Client: The surface to be covered is a mostly helical patch on a bacterial STAS domain-containing protein, and the binder is a nanobody.

The target sequence is: MEIKVYAENGRVPVTVMHVDGNIDSSTYQAFQSRAEELIEGGARYMLVDLTHTKFISSAGFRTLNVLFNKLRSLNPEANLSEEDIKKGISKGTYKSPHLKLLNLSDDVRGTFEMSGFDMFIETFKDMQTAIASF

The starting nanobody is: QVQLVESGGGLVQAGGSLRLSCGASGTDIPLFLLGWYRQASGKQRELVASINHRGLTNYADSVKGRFTISRDNAKNTVYLQMNSLKPEDTAVYYCKADSILNLALGEYWGQGTQVTVSS

Modelled complex:
């Protein structure tokens, strides 16, 4: 697994992580560590480009939840309690403003939906549309 | 503190049925991915079945058509109906609750319940 990182400027500065390879039991820690380094360095809006990722394991999706929570804690949403967010997720009215995914394969999308991330993490098939959504 | 408690294991003859139950306490489970895993002596723990918050299920090939996972969110419980049991199904069965959809990340396991299928 190899990760390229670059910045795109939309309404806010977006950190793009292009993942080449799978996020599985052998690679998820390296993915998480790289993302956490970026967050420590100031990244606040992250797009994970999965164009060259064929598989994400349960451990890989757990890493996405860790990143979701870290980005949320560093960028508190005004007047939203944890319960407000849980209710919004259940109603389909809440989406993460900080973490989004690009170019999921059919296999990855199936696992993504099985894990329930589709309820609160937006996905895109176009880079410019994704950047503009932040 | 989240706790998972399995019940329903035991000794059964081949061709028989068992229903495993896993009750959760310390959290509400509607936003959890729930699953059953098993570990036979000398083997690695393997996924048997999982069910997500929307009721979408996934099964190991070895149990498809024989086992059914279900959830009752009002009772905070997940079930595994095991039909047409074979000696190869003998294992310790573990309940798992994954709080991926909850804001507080956590993976929780039960203590396991023994299922023994005699021929």
């Amino acid at each position: 697994m190899e990760i390229k990182v670059y910045a795109e400027n939309g309404r806010v500065p977006v950190t793009v992580m292009h993942v080449d390879g799978n996020i599985d039991s052998s690679t998820y820690q390296a993915f998480q560590s790289r993302a956490e380094e970026l967050i420590e360095g100031g990244a606040r809006y992250m797009l994970v480009d999965l164009t060259h990722t064929k598989f994400i394991s349960s451990a890989g999706f757990r890493t996405l939840n860790v990143l979701f929570n870290k980005l949320r804690s560093l960028n508190p949403e005004a007047n939203l309690s944890e319960e407000d967010i849980k209710k919004g997720i259940s109603k389909g009215t809440y989406k993460s403003p900080h973490l989004k995914l690009l170019n999921l394969s059919d296999d990855v999308r199936g696992t993504f939906e099985m894990s329930g991330f589709d309820m609160f993490i937006e996905t895109f098939k176009d880079m410019q549309t994704a950047i503009a959504s932040f | 503190q989240v706790q998972l408690v399995e019940s329903g294991g035991g000794l059964v003859q081949a061709g028989g049925s068992l229903r495993l139950s896993c009750g959760a306490s310390g959290t509400d489970i509607p936003l959890f991915l729930l699953g059953w895993y098993r570990q036979a002596s000398g083997k690695q723990r393997e996924l048997v079945a999982s069910i997500n918050h929307r009721g979408l299920t996934n099964y190991a090939d070895s149990v498809k058509g024989r086992f059914t996972i279900s959830r009752d969110n009002a009772k905070n419980t997940v079930y595994l109906q095991m039909n047409s049991l074979k000696p190869e199904d003998t294992a310790v069965y573990y309940c798992k609750a994954d709080s991926i959809l909850n804001l507080a990340l956590g993976e929780y396991w039960g203590q396991g319940t023994q299922v023994t299928v005699s021929s």

Consultant: That patch mixes hydrophobic side chains with polar and charged ones. Every structure and binding effect here is a computer prediction, not a measurement. Numbering runs sequentially along each chain, without an antibody scheme. Each round makes substitutions in the template, meaning the best nanobody so far.

Client: What comes of R54Y and N58V in CDR2, with L101T and L103K in CDR3?

Consultant: The modelled interface deteriorates. Neither this variant nor the starting nanobody is placed reliably on the target, so contacts cannot explain it. Chemically, CDR3 trades hydrophobic leucines for polar and charged side chains.

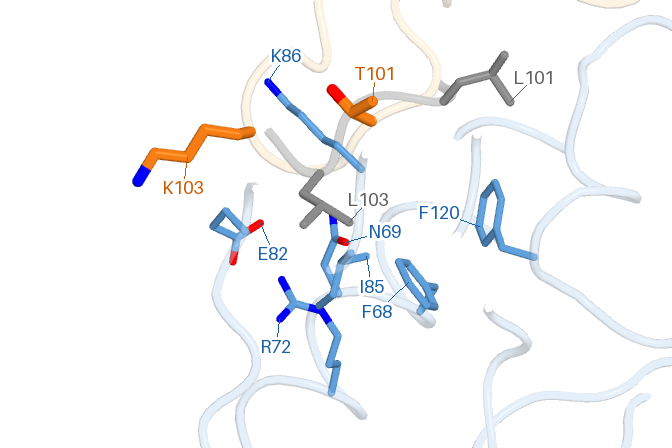
L103K and L101T are shown with target F68, N69, I85 and F120, old side chains in gray, new ones in orange and target residues in blue. Each close-up shows one of several predicted models, with close polar atoms joined by dashes; the text counts only contacts that most of the models share.

Client: And F32Y alone, in CDR1?

Consultant: It makes the modelled interface deteriorate. The ring gains only a hydroxyl, and without a dependable pose the reason stays open.

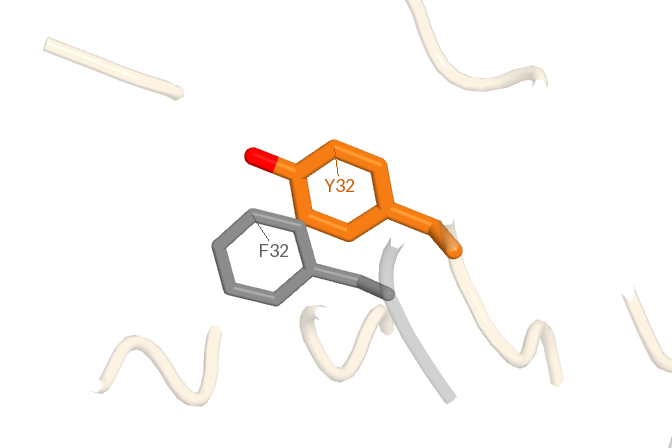
F32Y is shown, with no target residue near enough to draw.

Client: How does D98H in CDR3 fare?

Consultant: The modelled interface deteriorates. A negative charge gives way to a larger, mostly neutral ring, but neither has an identifiable target partner.

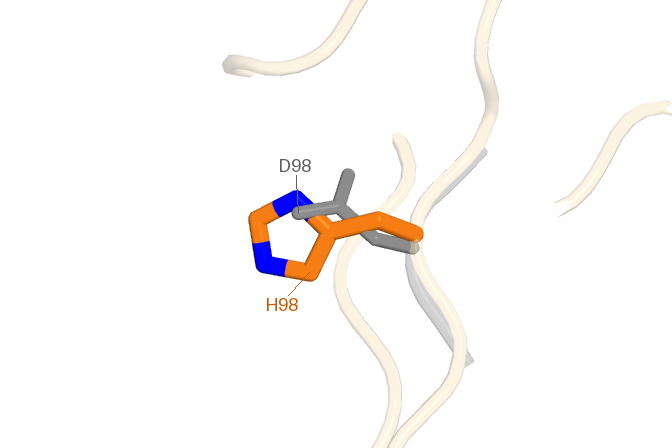
D98H is shown with the old binder laid onto the new pose and no target residue in range.

Client: Suppose L31D in CDR1 joins I100F, L101T and L105A in CDR3?

Consultant: Relative to the template, the modelled interface deteriorates. The leucines become charged, polar or small, while isoleucine becomes aromatic. The docking is too uncertain to show which matters.

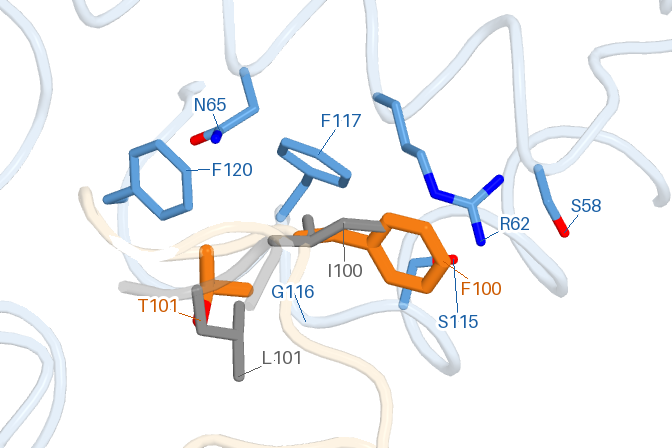
I100F and L101T appear with target R62, N65, F117 and F120.

Client: What about K96E, I100N, L103H and L105Y, all in CDR3?

Consultant: This round ends in a deterioration of the modelled interface. The set reverses a charge and makes the loop more polar, though no trustworthy contacts link either change to the result.

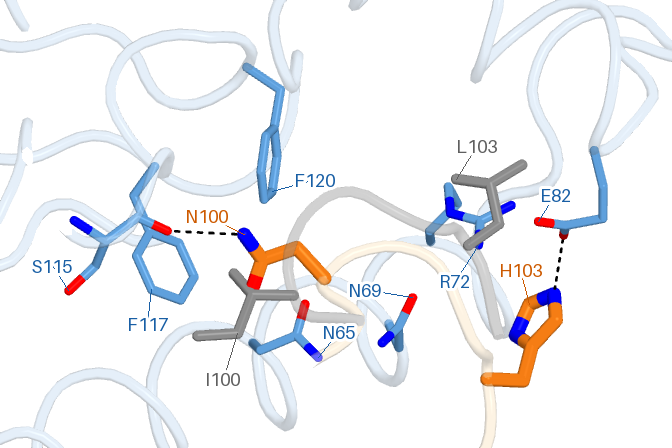
L103H and I100N appear with target N65, N69, R72 and F117, the old binder laid onto the new pose.

Client: Next come L31I, N52K, N58T and L103Y, spread across the three CDRs.

Consultant: The modelled interface deteriorates. CDR2 gains a positive charge and CDR3 an aromatic ring, but the nanobody's position remains unresolved, and so does the cause.

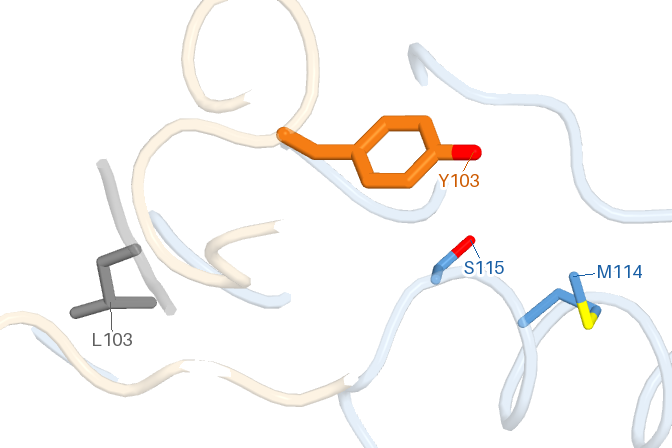
L103Y appears with target M114 and S115, the old binder laid onto the new pose.

Client: What does L33V do by itself?

Consultant: With this shorter, branched side chain in CDR1, the modelled interface deteriorates, for no visible structural reason.

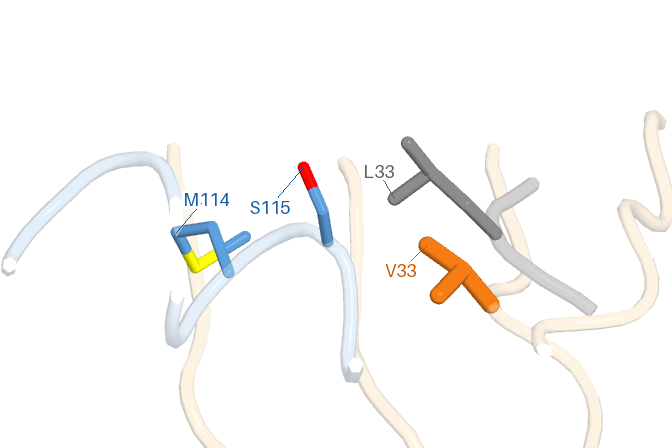
L33V is shown beside target M114 and S115.

Client: How do I100L, N102D, L103I and L105R fare in CDR3?

Consultant: Together they make the modelled interface deteriorate. Binder positions 100 and 103 stay hydrophobic but change shape, while 102 and 105 take on opposite charges. With no reliable placement, contacts offer no explanation. The starting sequence remains the template.

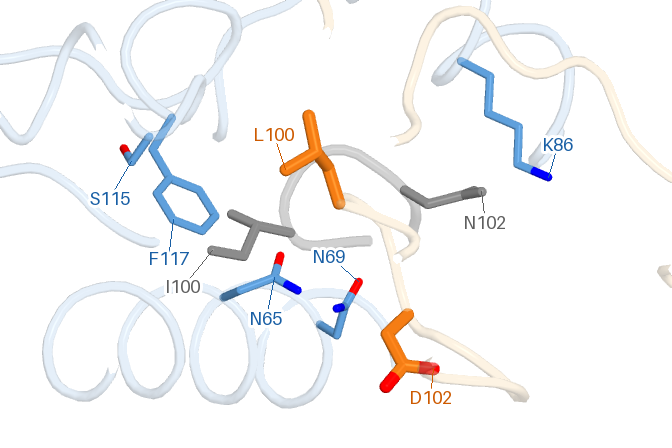
I100L and N102D are shown with target N65, N69, K86, S115 and F117.

Client: And L33V together with R54K, I100P and L103W?

Consultant: The modelled interface improves greatly, and a credible pose emerges where there was none. In CDR3, P100 rests against target G116, F117, M119 and F120, with a backbone hydrogen bond to target N65. The binder's W103 hydrogen-bonds to target N69 and lies against R72, E82 and I85. In the other loops, V33 meets target S115, and K54 forms a salt bridge with target D118.

Proline may stiffen the loop while fitting the hydrophobic patch, and tryptophan offers a broad face plus a hydrogen-bond donor. No single substitution can take the credit, and L33V alone is unfavorable. All four enter the template.

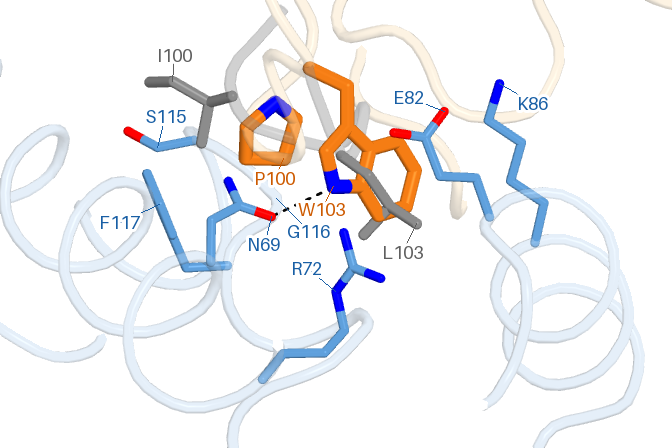
L103W and I100P are shown with target N69, R72, E82, G116 and F117.

Client: What follows from L105N in CDR3?

Consultant: The modelled interface improves, and N105 is carried forward. Neither leucine nor asparagine keeps up a contact with the target, so the benefit may be indirect, perhaps because a polar residue suits an exposed spot.

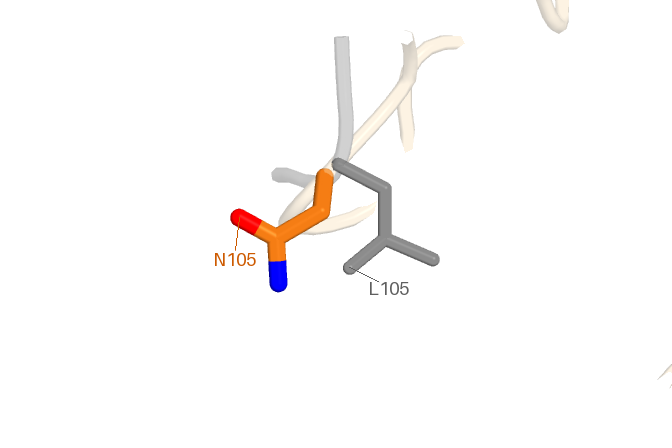
L105N is shown, with no target residue close enough to include.

Client: How about T27D, L31V, L56F and P100D?

Consultant: The modelled interface deteriorates sharply, and the pose becomes unreliable. In the template, L31 touches target K86, I89 and M119, L56 touches target M114, and T27 has no lasting partner. Aspartate replacing P100 would put a charge against target M119 and F120, a plausible cost, although the other substitutions may contribute.

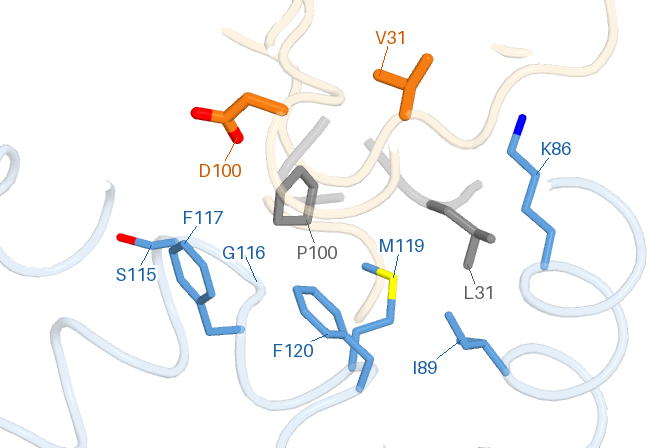
P100D and L31V appear with target K86, I89, M119 and F120, the variant laid onto the earlier pose.

Client: What happens with L34M, N58L, P100V and L101I?

Consultant: There is a large deterioration in the modelled interface, with no convincing placement left. The template's L101 nestles against target F68, I89 and F120 and makes backbone hydrogen bonds to N65 and N69. Its N58 meets target M114, while its L34 makes no persistent contact. Valine and isoleucine keep binder positions 100 and 101 hydrophobic but branch close to the backbone, so shape may matter as well as greasiness.

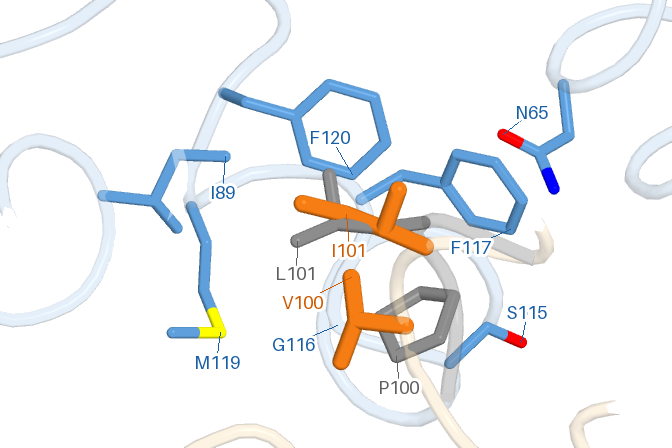
P100V and L101I are shown with target N65, I89, F117 and F120.

Client: And L101R on its own?

Consultant: The modelled interface deteriorates severely, and here one substitution accounts for losing the defined pose. Leucine's site among target F68, I89 and F120 is hydrophobic, and probably cannot accommodate arginine's length and charge.

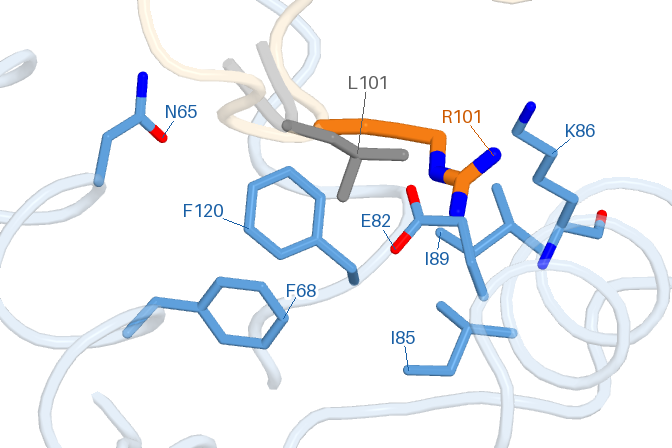
L101R is shown with target N65, F68, I89 and F120.

Client: What about its CDR3 neighbor, with N102D?

Consultant: The modelled interface deteriorates. The binder's N102 touches and hydrogen-bonds to target N65, whereas D102 holds no stable contact. Aspartate is similar in size but lacks the amide's donor group, which could explain the loss.

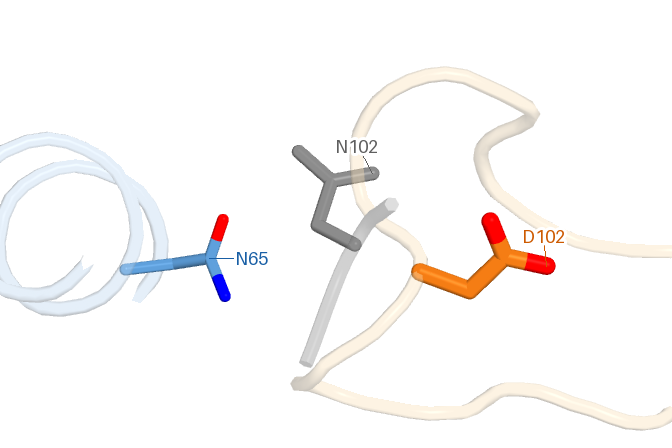
N102D is shown beside target N65.

Client: Where do L31R, S50N, N58V and N102Y lead?

Consultant: To a modelled interface that deteriorates greatly, leaving the docking uncertain. In the template's CDR2, N58 leans on target M114 and S50 just grazes it. Arginine at binder position 31 might be repelled by target K86, and tyrosine at 102 removes the amide that bonds to target N65. Neither explanation is tested separately.

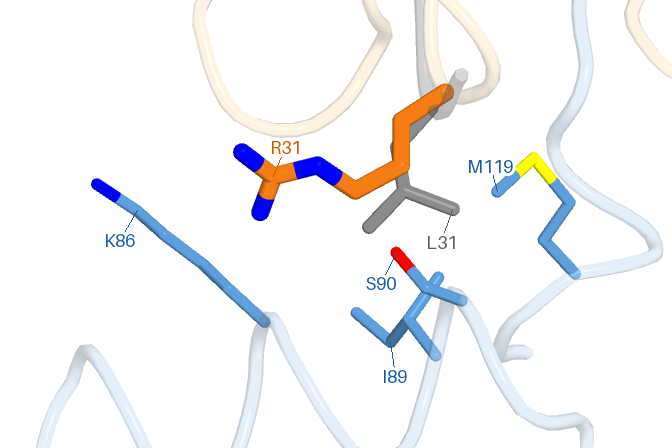
L31R appears with target K86, I89, S90 and M119.

Client: How do H53V, P100Q, L101M and W103I turn out?

Consultant: The modelled interface deteriorates steeply, and no new contacts can be trusted. The template's H53, in CDR2, sits against target G116 and M119, and its W103 against target R72, E82 and I85. Removing those rings while reshaping P100 and L101 probably disturbs too much of the fit. The template stays unchanged.

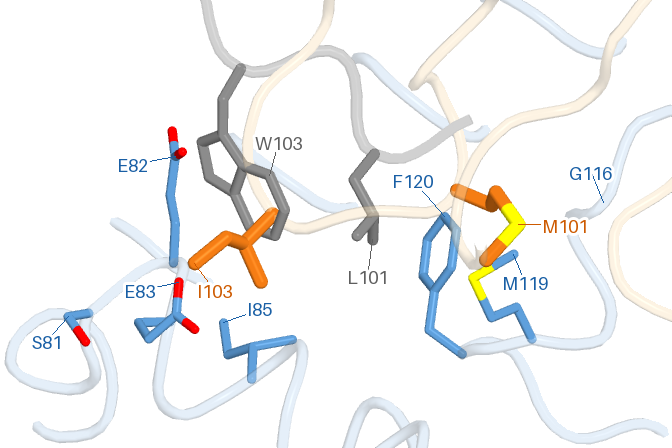
W103I and L101M appear with target E82, I85, M119 and F120, the variant laid onto the earlier pose.

Client: What of P30I, N52S, N102D and E107Q?

Consultant: The modelled interface improves, and all four are kept. In CDR1, I30 reaches target S90, where proline had no regular contact. In CDR2, N52 had a hydrogen bond to the backbone of target E113 and rested on M114, while S52 only brushes them. In CDR3, D102 merely skims target N65, and position 107 has no consistent partner before or after.

Elsewhere, the binder's W103 leaves target E82 and gains R62, N65 and F117. Its L31 loses target M119, and its L56 loses target M114. Since N102D alone is unfavorable, the accompanying substitutions may offset it, possibly through the tryptophan's new seat.

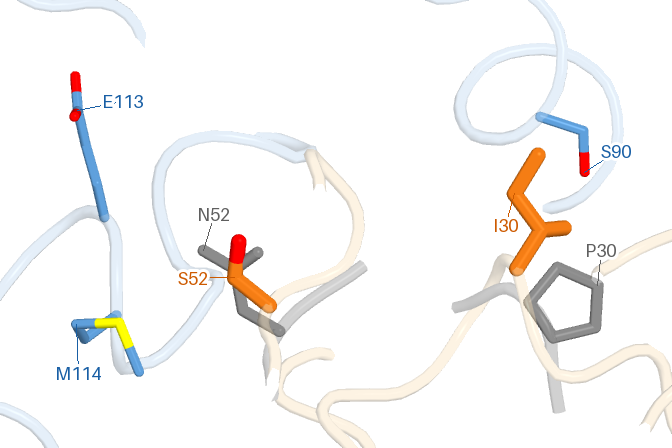
N52S and P30I are shown with target S90, E113 and M114.

Client: Which design is best overall?

Consultant: That one, carrying P30I, L33V, N52S, R54K, I100P, N102D, L103W, L105N and E107Q. Its modelled interface improves greatly over the start, though confidence in it is only moderate.

Its sequence is: QVQLVESGGGLVQAGGSLRLSCGASGTDIILFVLGWYRQASGKQRELVASISHKGLTNYADSVKGRFTISRDNAKNTVYLQMNSLKPEDTAVYYCKADSPLDWANGQYWGQGTQVTVSS

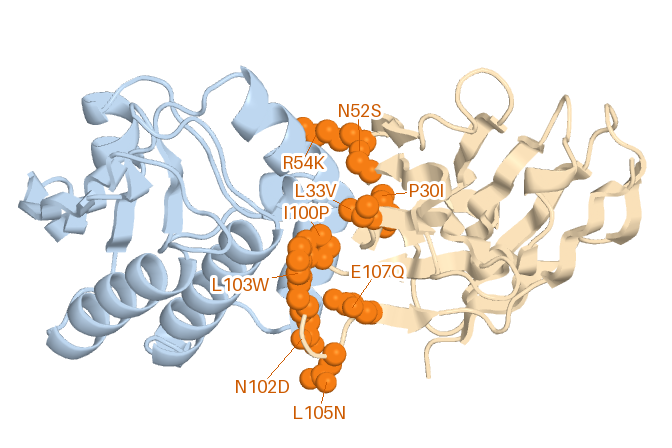
The whole final complex shows the target in pale blue, the binder in pale orange and side chains differing from the start as orange spheres.

Client: So what does this target want from a binder?

Consultant: The predictions favor a hydrophobic CDR3 core of a particular shape. That means proline at 100 against target G116, F117, M119 and F120, leucine at 101 against target F68, I89 and F120, and tryptophan at 103 across target R62, N65 and F117. Backbone hydrogen bonds to target N65 and N69 accompany the fit. The evidence is most direct for L101, since the others change only in groups.

Around that core, they favor aliphatic side chains at binder positions 30, 31 and 33, meeting target S90, K86, I89 and S115. In CDR2, H53 lies by target D118 and M119, L56 by target E113, and positive K54 pairs with target D118. Binder position 105 does better with asparagine than leucine. The predictions argue against arginine at 101 and N102D alone, and less directly against charge at 31 or 100, or treating the core's hydrophobic residues as interchangeable.